Mutating an antibody Fv against a Phaeodactylibacter transposase family protein

The target is a transposase family protein from Phaeodactylibacter, possibly a single domain of it: MDYRTITSKRQFKDATSYNKADFLKLLKDYEDTYFDKYGKSYEKYIEENVLEIPKLKTLGDALFFVLFKLKNDMIWGSFGLVFNMSESAAHRNFELFLSLLEETLDKKK

The starting Fv, numbered sequentially along each chain, is: VH: EVKLVESGGGLVQPGGSRKLSCAASGFTLGSFRMAWVRQAPGKGPEWVAFINMDSSEIYYADTVTGRFTISRENAKNTLYLEMSSLRSEDTAMYYCARLVLVDLTNPAPQYWGQGTSVTVSS VL: DVVMTQTPLSLPVSLGDQASISCRSSQSLEDDDGNTYLHWYLQKPGQSPKLLIYKVSNRLSGVPDRFSGSGSGTDFTLKISRVEAEDLGVYFCSQTLHRPRTFGGGTKLEIK

The two are predicted to dock like this:
């Protein structure tokens, strides 16, 4: 599922609990937290460090993925199906990118 | 251009010690997982030691555990391997390697230096 | 430890021939998600190994399409459709699923 293709304001808020404007503000903070931690953008890190292109190609994709799971509380198998990954991959990605979200929100106290 | 240059090898007697250095250029060492990989003459490579970006995760081959220490100085863009209690079985070409993730969770050597030779002989 | 067994140990060829190199692992290299962590390296004379293929069949950028990898489970093959002089050297398979990560003993591709 690609968050950039969702044009309905209602559907975007139902998927994430955020309107698109607030999502994009959070995304900026999320990207800044990543950069502060690793010294480069997520996309640059993937380009330099990873051979197989990940399903979550950008931090926007990763943030949407985390917020979707939090809002909709799907079982892992169904969640993986929505995002075209295995149940195990969905769980690992969620833990990774949830941790970054928690750091981002802690900085925003 | 990614470049790795190993140094500090040579002839050493059994029981001796050596400290290998790997000077990195063309990239920021601190952004990458690194390893030492060795290759005995006529044999396949063998993983020796692994270190993540901030040194919080380190692994050694069973054959070197307790005798070798991997470390890094990210500010100097340099990787190290301290070797002690050297044995004839440690004779090999030692390569510094920058690891790539074949996927997000699985590292493998992609960029290797030219190597430095360590010969353990009486 | 997972043992990686390569055959043949030496493969003499003429330029332009097809070459086929086998790698067998003592355990399956497939994880629970269906990923297979078998890689191929080439070590040219006097050089360090270079990664050619990752996860069975994926060529790195710059690796010619005459190289192809295949296989599953414990049995894997690297094929070179038309051998060129730059392809000569020692080929290693490698697995990164099981700890310790291991390499094969090598297959030397050389001129007849």
């Amino acid at each position: 599922m690609d968050y950039r293709t969702i044009t309905s304001k209602r559907q975007f808020k139902d998927a994430t609990s955020y309107n698109k404007a607030d999502f994009l503000k959070l995304l900026k903070d999320y990207e800044d937290t990543y950069f502060d931690k690793y010294g480069k953008s997520y996309e640059k890190y993937i380009e330099e460090n990873v051979l197989e292109i990940p399903k979550l190609k950008t931090l926007g994709d990763a943030l949407f993925f985390v917020l979707f799971k939090l809002k909709n509380d799907m079982i892992w198998g169904s969640f993986g199906l929505v995002f075209n990954m295995s149940e195990s991959a969905a769980h690992r990605n969620f833990e990774l990118f949830l941790s970054l979200l928690e750091e981002t929100l802690d900085k925003k106290k | 251009e990614v470049k790795l240059v190993e140094s500090g090898g040579g002839l050493v007697q059994p029981g001796g010690s050596r400290k290998l250095s790997c000077a990195a250029s063309g990239f920021t060492l601190g952004s990458f997982r690194m390893a030492w990989v060795r290759q005995a003459p006529g044999k396949g490579p063998e993983w020796v030691a692994f270190i993540n970006m901030d040194s919080s995760e380190i692994y050694y081959a069973d054959t070197v555990t307790g005798r070798f220490t991997i470390s890094r100085e990210n500010a100097k863009n340099t990787l190290y391997l301290e070797m002690s209690s050297l044995r004839s079985e440690d004779t090999a070409m030692y390569y510094c390697a920058r690891l790539v993730l074949v996927d997000l969770t699985n590292p493998a050597p992609q960029y290797w230096g030219q190597g430095t030779s360590v010969t353990v002989s009486s | 430890d997972v043992v990686m067994t390569q055959t043949p140990l030496s493969l003499p060829v003429s330029l332009g021939d097809q070459a086929s190199i086998s790698c067998r692992s003592s355990q399956s290299l497939e994880d629970d998600d269906g990923n297979t962590y078998l890689h191929w390296y080439l070590q040219k004379p006097g050089q360090s190994p270079k990664l050619l293929i990752y996860k069975v069949s994926n060529r790195l950028s710059g690796v010619p399409d005459r190289f192809s990898g295949s296989g599953s489970g414990t049995d894997f093959t690297l094929k070179i459709s038309r051998v060129e002089a730059e392809d000569l050297g020692v080929y290693f398979c490698s697995q990164t699923l099981h700890r310790p990560r291991t390499f094969g003993g090598g297959t030397k591709l050389e001129i007849k």

All structures and binding outcomes here come from computational prediction, not from measurement.

The first design puts proline in place of VH Ser31, which hydrogen-bonds to target Lys40, and isoleucine in place of VH Phe32, which rests against target Glu48 and Asn49. It is a better predicted binder and becomes the running best. Pro31 lies against target Tyr38 and Tyr45, and its backbone hydrogen-bonds to Tyr45, while Ile32 only grazes the target. VH Arg98 gains a hydrogen bond to target Asn49, though VH Arg33 loses one to Tyr45. Proline's ring plausibly suits the tyrosines, but the two mutations share the credit.

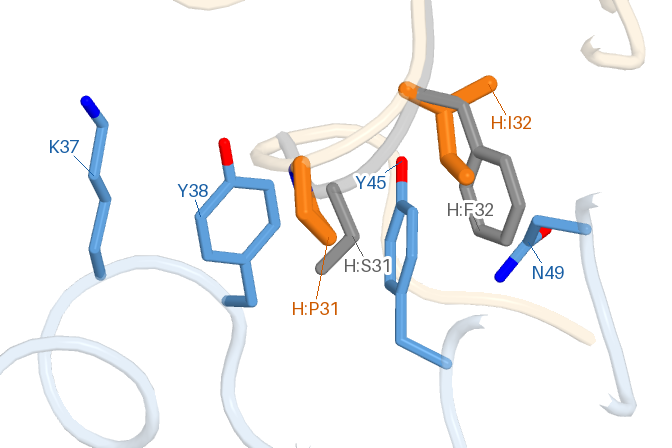
VH Pro31 and Ile32 near target Tyr38, Tyr45 and Asn49, with the old binder laid onto the new pose, old side chains gray, new ones orange and target residues blue. Throughout, dashed lines are the polar contacts of just the one model drawn; a bond that most other predictions lack is treated as absent in the text.

The next design has tryptophan in place of VH Leu104, a CDR-H3 residue nestled among target Val50, Pro54, Leu96 and Phe97. It comes out behind in the prediction. Tryptophan keeps those neighbors, reaches target Tyr42 and Tyr45, and hydrogen-bonds to Asn93, while VL Asp31 loses a salt bridge to target Arg92. The larger ring may crowd this hydrophobic patch despite touching more of it.

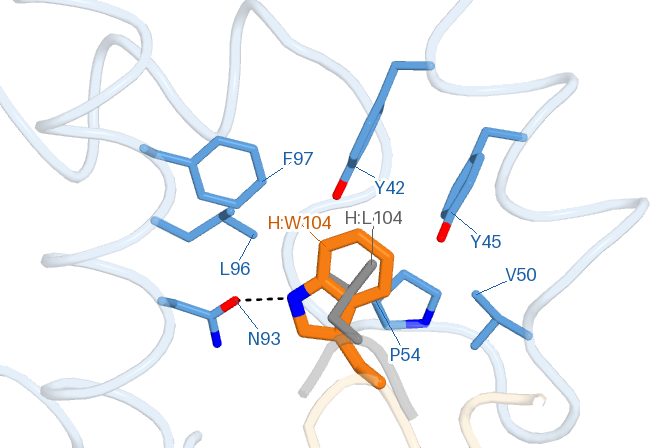
Tryptophan in place of VH Leu104, among target Tyr42, Tyr45, Val50, Pro54, Asn93, Leu96 and Phe97.

Another design combines lysine in place of VH Leu101, alanine in place of VL Asp33 and aspartate in place of VL Tyr54. Leu101 touches target Val50 and forms backbone hydrogen bonds with Asn49 and Leu51. Asp33 hydrogen-bonds to target Ser86, and Tyr54 covers target Leu51 and hydrogen-bonds to its backbone. The design scores far below the running best, and the prediction cannot place it reliably on the target. Putting charges beside nonpolar residues while removing a polar contact is a plausible cause.

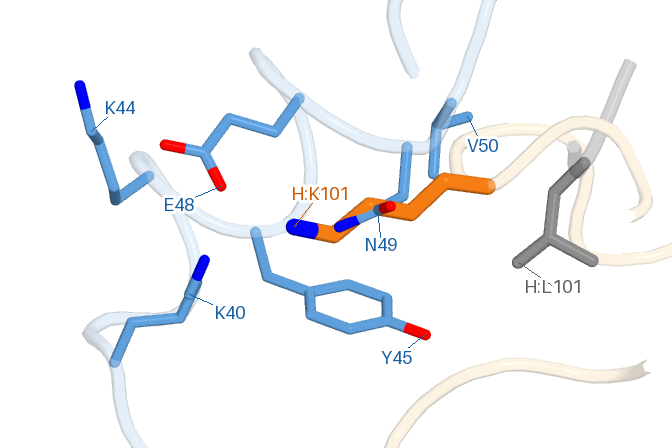
Lysine in place of VH Leu101, laid onto the earlier design's pose near target Tyr45, Asn49 and Val50.

Phenylalanine then returns in place of VH Ile32, which only brushes target Tyr45 and Asn49. The result is a poorer predicted binder. The ring settles against Asn49, and the hydrogen bond from VH Arg98 to that residue disappears. Isoleucine may leave more room for the arginine, and in this background it contributes to the earlier gain.

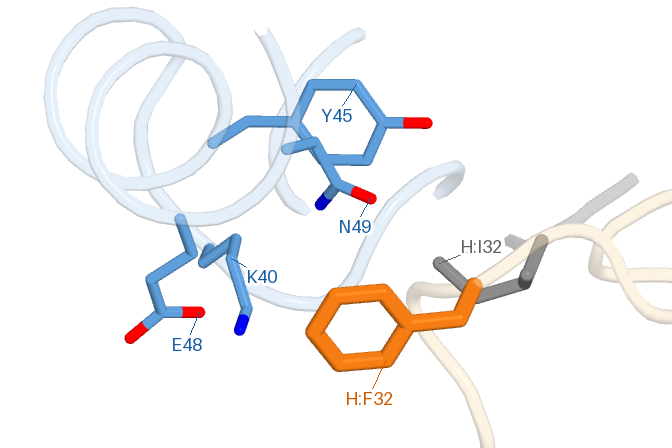
Phenylalanine in place of VH Ile32, near target Tyr45, Glu48 and Asn49.

The following design places serine at VH Gly30, glutamate at VH Arg33 and serine at VH Asn52. None of the old residues touches the target consistently. It comes out ahead in the prediction, and all three mutations are carried forward. The new residues make no lasting contact either, and the VL Asp31 salt bridge to target Arg92 is lost, so the contacts do not explain the gain.

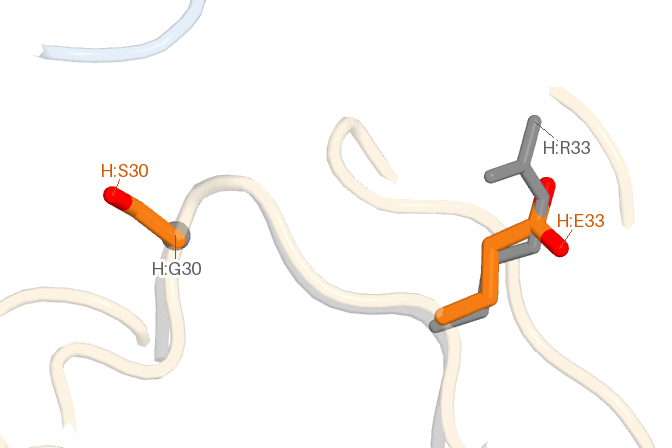
Glutamate in place of VH Arg33 and serine in place of VH Gly30, with no target residue close enough to draw.

On this new background, phenylalanine is tried again in place of VH Ile32, which still just skims target Tyr45 and Asn49. The design scores about level with the running best, and isoleucine stays. Phe32 leans on both residues and again costs the VH Arg98 hydrogen bond, but VL Asp32 gains hydrogen bonds to target Ser86 and Ser88. Gains may offset losses here, so isoleucine's advantage seems to depend on its surroundings.

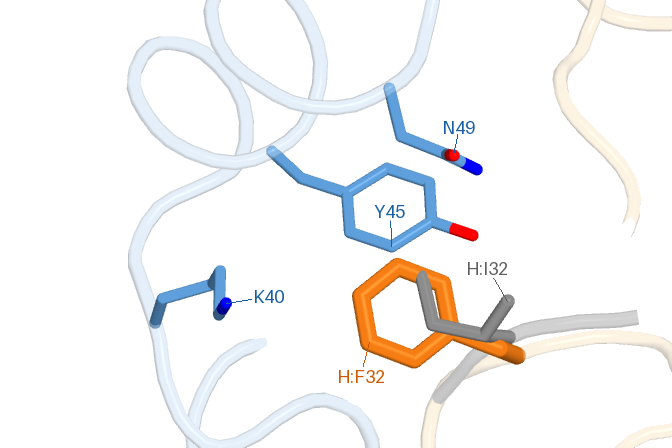
Phenylalanine in place of VH Ile32, beside target Lys40, Tyr45 and Asn49.

The next design pairs that phenylalanine in place of VH Ile32 with asparagine in place of VH Pro31, the partner of target Tyr38 and Tyr45, and glycine in place of VH Leu101, the partner of target Val50. It falls behind in the prediction. Asn31 trades the tyrosines for target Lys40 and Asn49, and Phe32 also meets Asn49. Gly101 keeps its backbone hydrogen bonds but no longer touches Val50, and VH Val102 loses its backbone bond to target Glu52. Lost nonpolar contact and a looser CDR-H3 could both contribute.

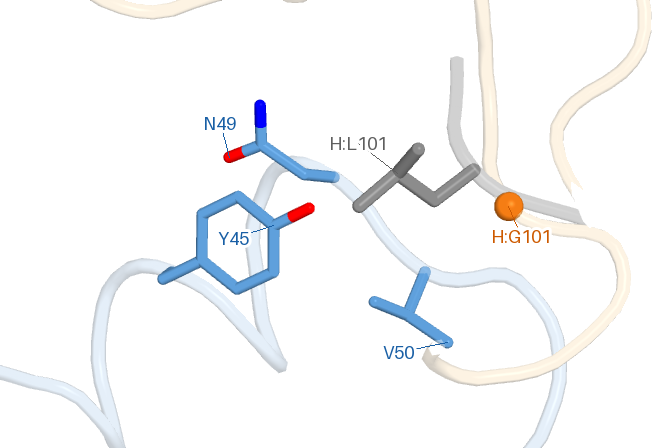
Glycine in place of VH Leu101, near target Tyr45, Asn49 and Val50.

Phenylalanine next takes the place of VH Thr105, which lies against target Arg92 and hydrogen-bonds to it. This design scores above the running best and replaces it. The hydrogen bond is gone, but the ring spreads across Arg92, Asn93 and Leu96 on a target helix. Covering the leucine and the long arginine side chain is probably worth more than the threonine's polar contact.

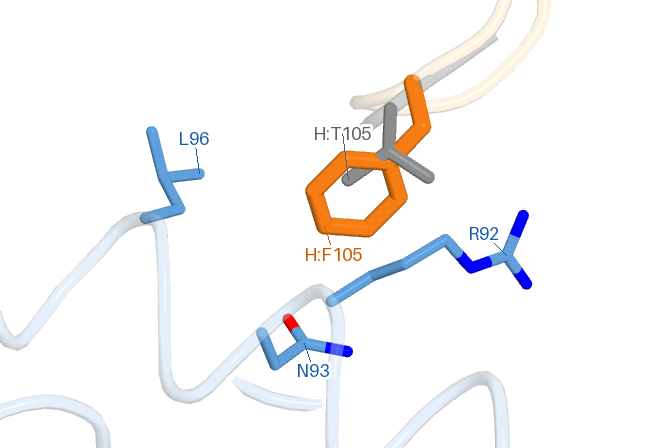
Phenylalanine in place of VH Thr105, against target Arg92, Asn93 and Leu96.

Asparagine is then put in place of VH Phe105, the ring spanning target Arg92, Asn93 and Leu96. It makes a poorer predicted binder. Like threonine, asparagine reaches only Arg92, which supports the inference that this site prefers a broad nonpolar side chain to a small polar one.

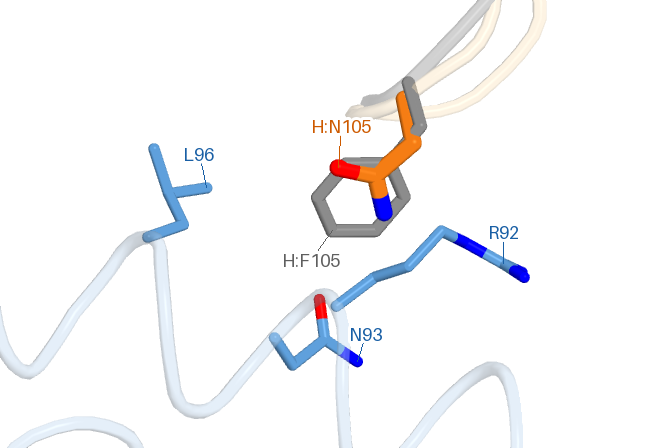
Asparagine in place of VH Phe105, near target Arg92, Asn93 and Leu96.

Another design has tyrosine in place of VH Arg98, which hydrogen-bonds to target Asn49, and isoleucine in place of VL Asp33, which now both hydrogen-bonds to target Ser86 and forms a salt bridge with Arg92. It comes out far behind in the prediction. Tyr98 preserves the bond to Asn49, whereas Ile33 sits against target Ser86, Ser88 and Ala89 with neither polar interaction. Losing the carboxylate is a likely cause, although the tyrosine may also fit badly.

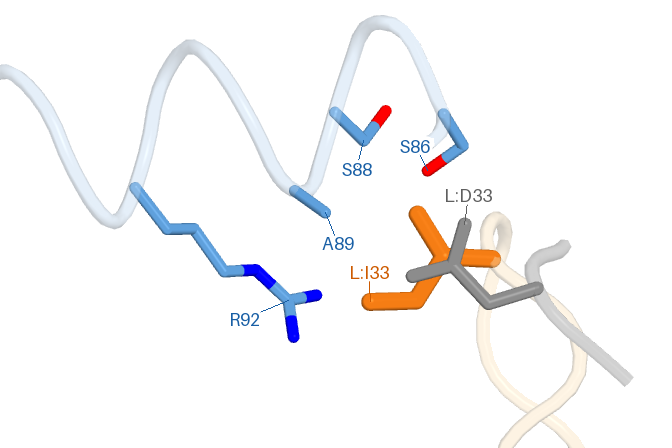
Isoleucine in place of VL Asp33, beside target Ser86, Ser88, Ala89 and Arg92.

Tryptophan in place of VH Pro31 comes next, with glutamate in place of VH Met53. The proline contacts target Tyr38 and Tyr45, and the methionine contacts target Lys37 and Tyr38. The design is a much poorer predicted binder. Trp31 touches Tyr38 and Lys40 but loses Tyr45, and Glu53 exchanges methionine's close fit for a hydrogen bond to Tyr38. The salt bridge from VL Asp33 to target Arg92 also goes. Bulk at one position or charge at the other may unseat the Fv.

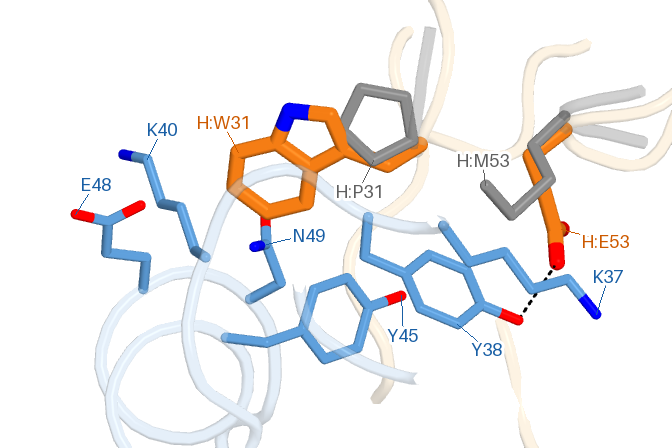
Tryptophan in place of VH Pro31 and glutamate in place of VH Met53, near target Lys37, Tyr38, Lys40 and Tyr45.

The following design revisits phenylalanine in place of VH Ile32, at the edge of target Tyr45 and Asn49, and glycine in place of VH Leu101, against target Val50, this time keeping VH Pro31. It scores below the running best. Phe32 meets Asn49, and Gly101 again retains its backbone bonds while losing Val50. Pro31 shifts toward target Lys40, giving up Tyr38 and its hydrogen bond to Tyr45. Since Phe32 alone made little difference in a similar background, the missing leucine side chain is the likelier cause.

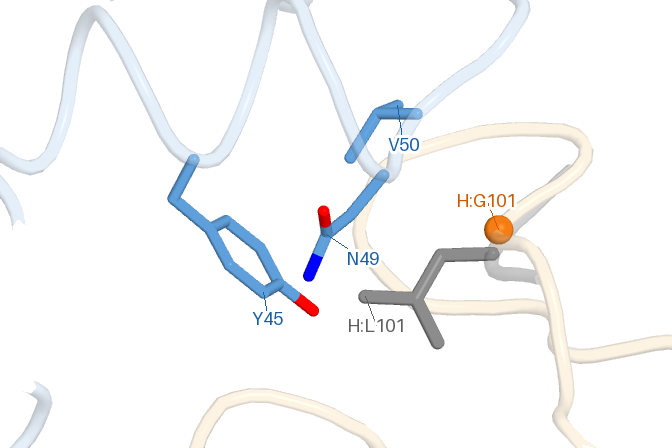
Glycine in place of VH Leu101, shown with target Tyr45, Asn49 and Val50.

Next, isoleucine stands in place of VH Pro31, the contact for target Tyr38 and Tyr45, and leucine in place of VL Tyr54, the framework residue that covers and hydrogen-bonds to target Leu51. The prediction puts this design far behind. Ile31 keeps only Tyr38, and Leu54 still touches Leu51 but has no hydroxyl to offer its backbone. VL Asp33 also loses its salt bridge to target Arg92. Nonpolar character alone seems insufficient at one or both positions.

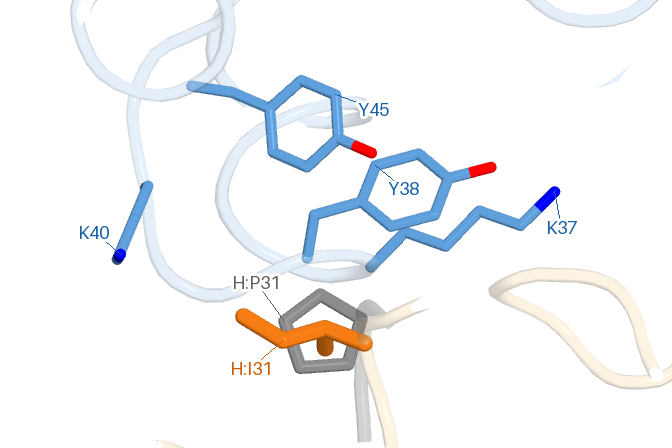
Isoleucine in place of VH Pro31, near target Lys37, Tyr38, Lys40 and Tyr45.

A further design puts glycine in place of VH Ser30 and tyrosine in place of VL Arg99, neither of which regularly touches the target, along with aspartate in place of VH Pro31, which lies against target Tyr38 and Tyr45. It is a poorer predicted binder. Gly30 and Tyr99 remain out of contact. Asp31 forms a salt bridge with target Lys40 and keeps the backbone hydrogen bond to Tyr45, but no longer nestles against the tyrosines. An exposed salt bridge may be poor compensation, though the other mutations could matter too.

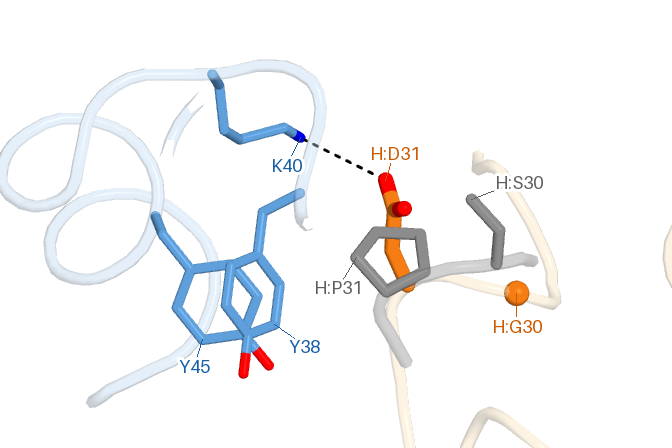
Aspartate in place of VH Pro31 and glycine in place of VH Ser30, near target Tyr38, Lys40 and Tyr45.

The best design overall carries VH Ser30, Pro31, Ile32, Glu33, Ser52 and Phe105, with VL unchanged. It is a far better predicted binder than the starting Fv, and its interface is modelled with confidence: VH: EVKLVESGGGLVQPGGSRKLSCAASGFTLSPIEMAWVRQAPGKGPEWVAFISMDSSEIYYADTVTGRFTISRENAKNTLYLEMSSLRSEDTAMYYCARLVLVDLFNPAPQYWGQGTSVTVSS VL: DVVMTQTPLSLPVSLGDQASISCRSSQSLEDDDGNTYLHWYLQKPGQSPKLLIYKVSNRLSGVPDRFSGSGSGTDFTLKISRVEAEDLGVYFCSQTLHRPRTFGGGTKLEIK

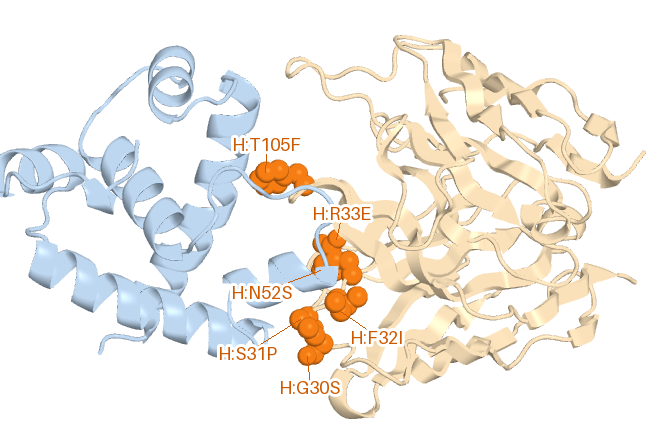
The whole final complex, with the target pale blue, the binder pale orange and the side chains that differ from the start as orange spheres.

Against this target, the predictions favor a CDR-H3 whose backbone, at VH Leu101 and Val102, hydrogen-bonds along target Asn49, Leu51 and Glu52, with VH Arg98 also reaching Asn49. Its side chains should be nonpolar and suitably sized: leucine at VH 101 for target Val50, leucine at VH 104 for Pro54 and Phe97, and phenylalanine at VH 105 for Arg92, Asn93 and Leu96. Around target Tyr38 and Tyr45, they favor compact proline at VH 31 with methionine at VH 53. In VL, they favor keeping Asp33 for target Ser86 and Arg92, and Tyr54 for the Leu51 backbone, while the untested Lys55 pairs with target Glu52.

The clearest things to avoid, on these predictions, are tryptophan at VH 104 and a small polar residue at VH 105, while phenylalanine at VH 32 is at best neutral. Designs that replace VH Pro31, Leu101, Met53 or Arg98, or VL Asp33 or Tyr54, all fall behind as well, though that evidence comes only from combined mutations.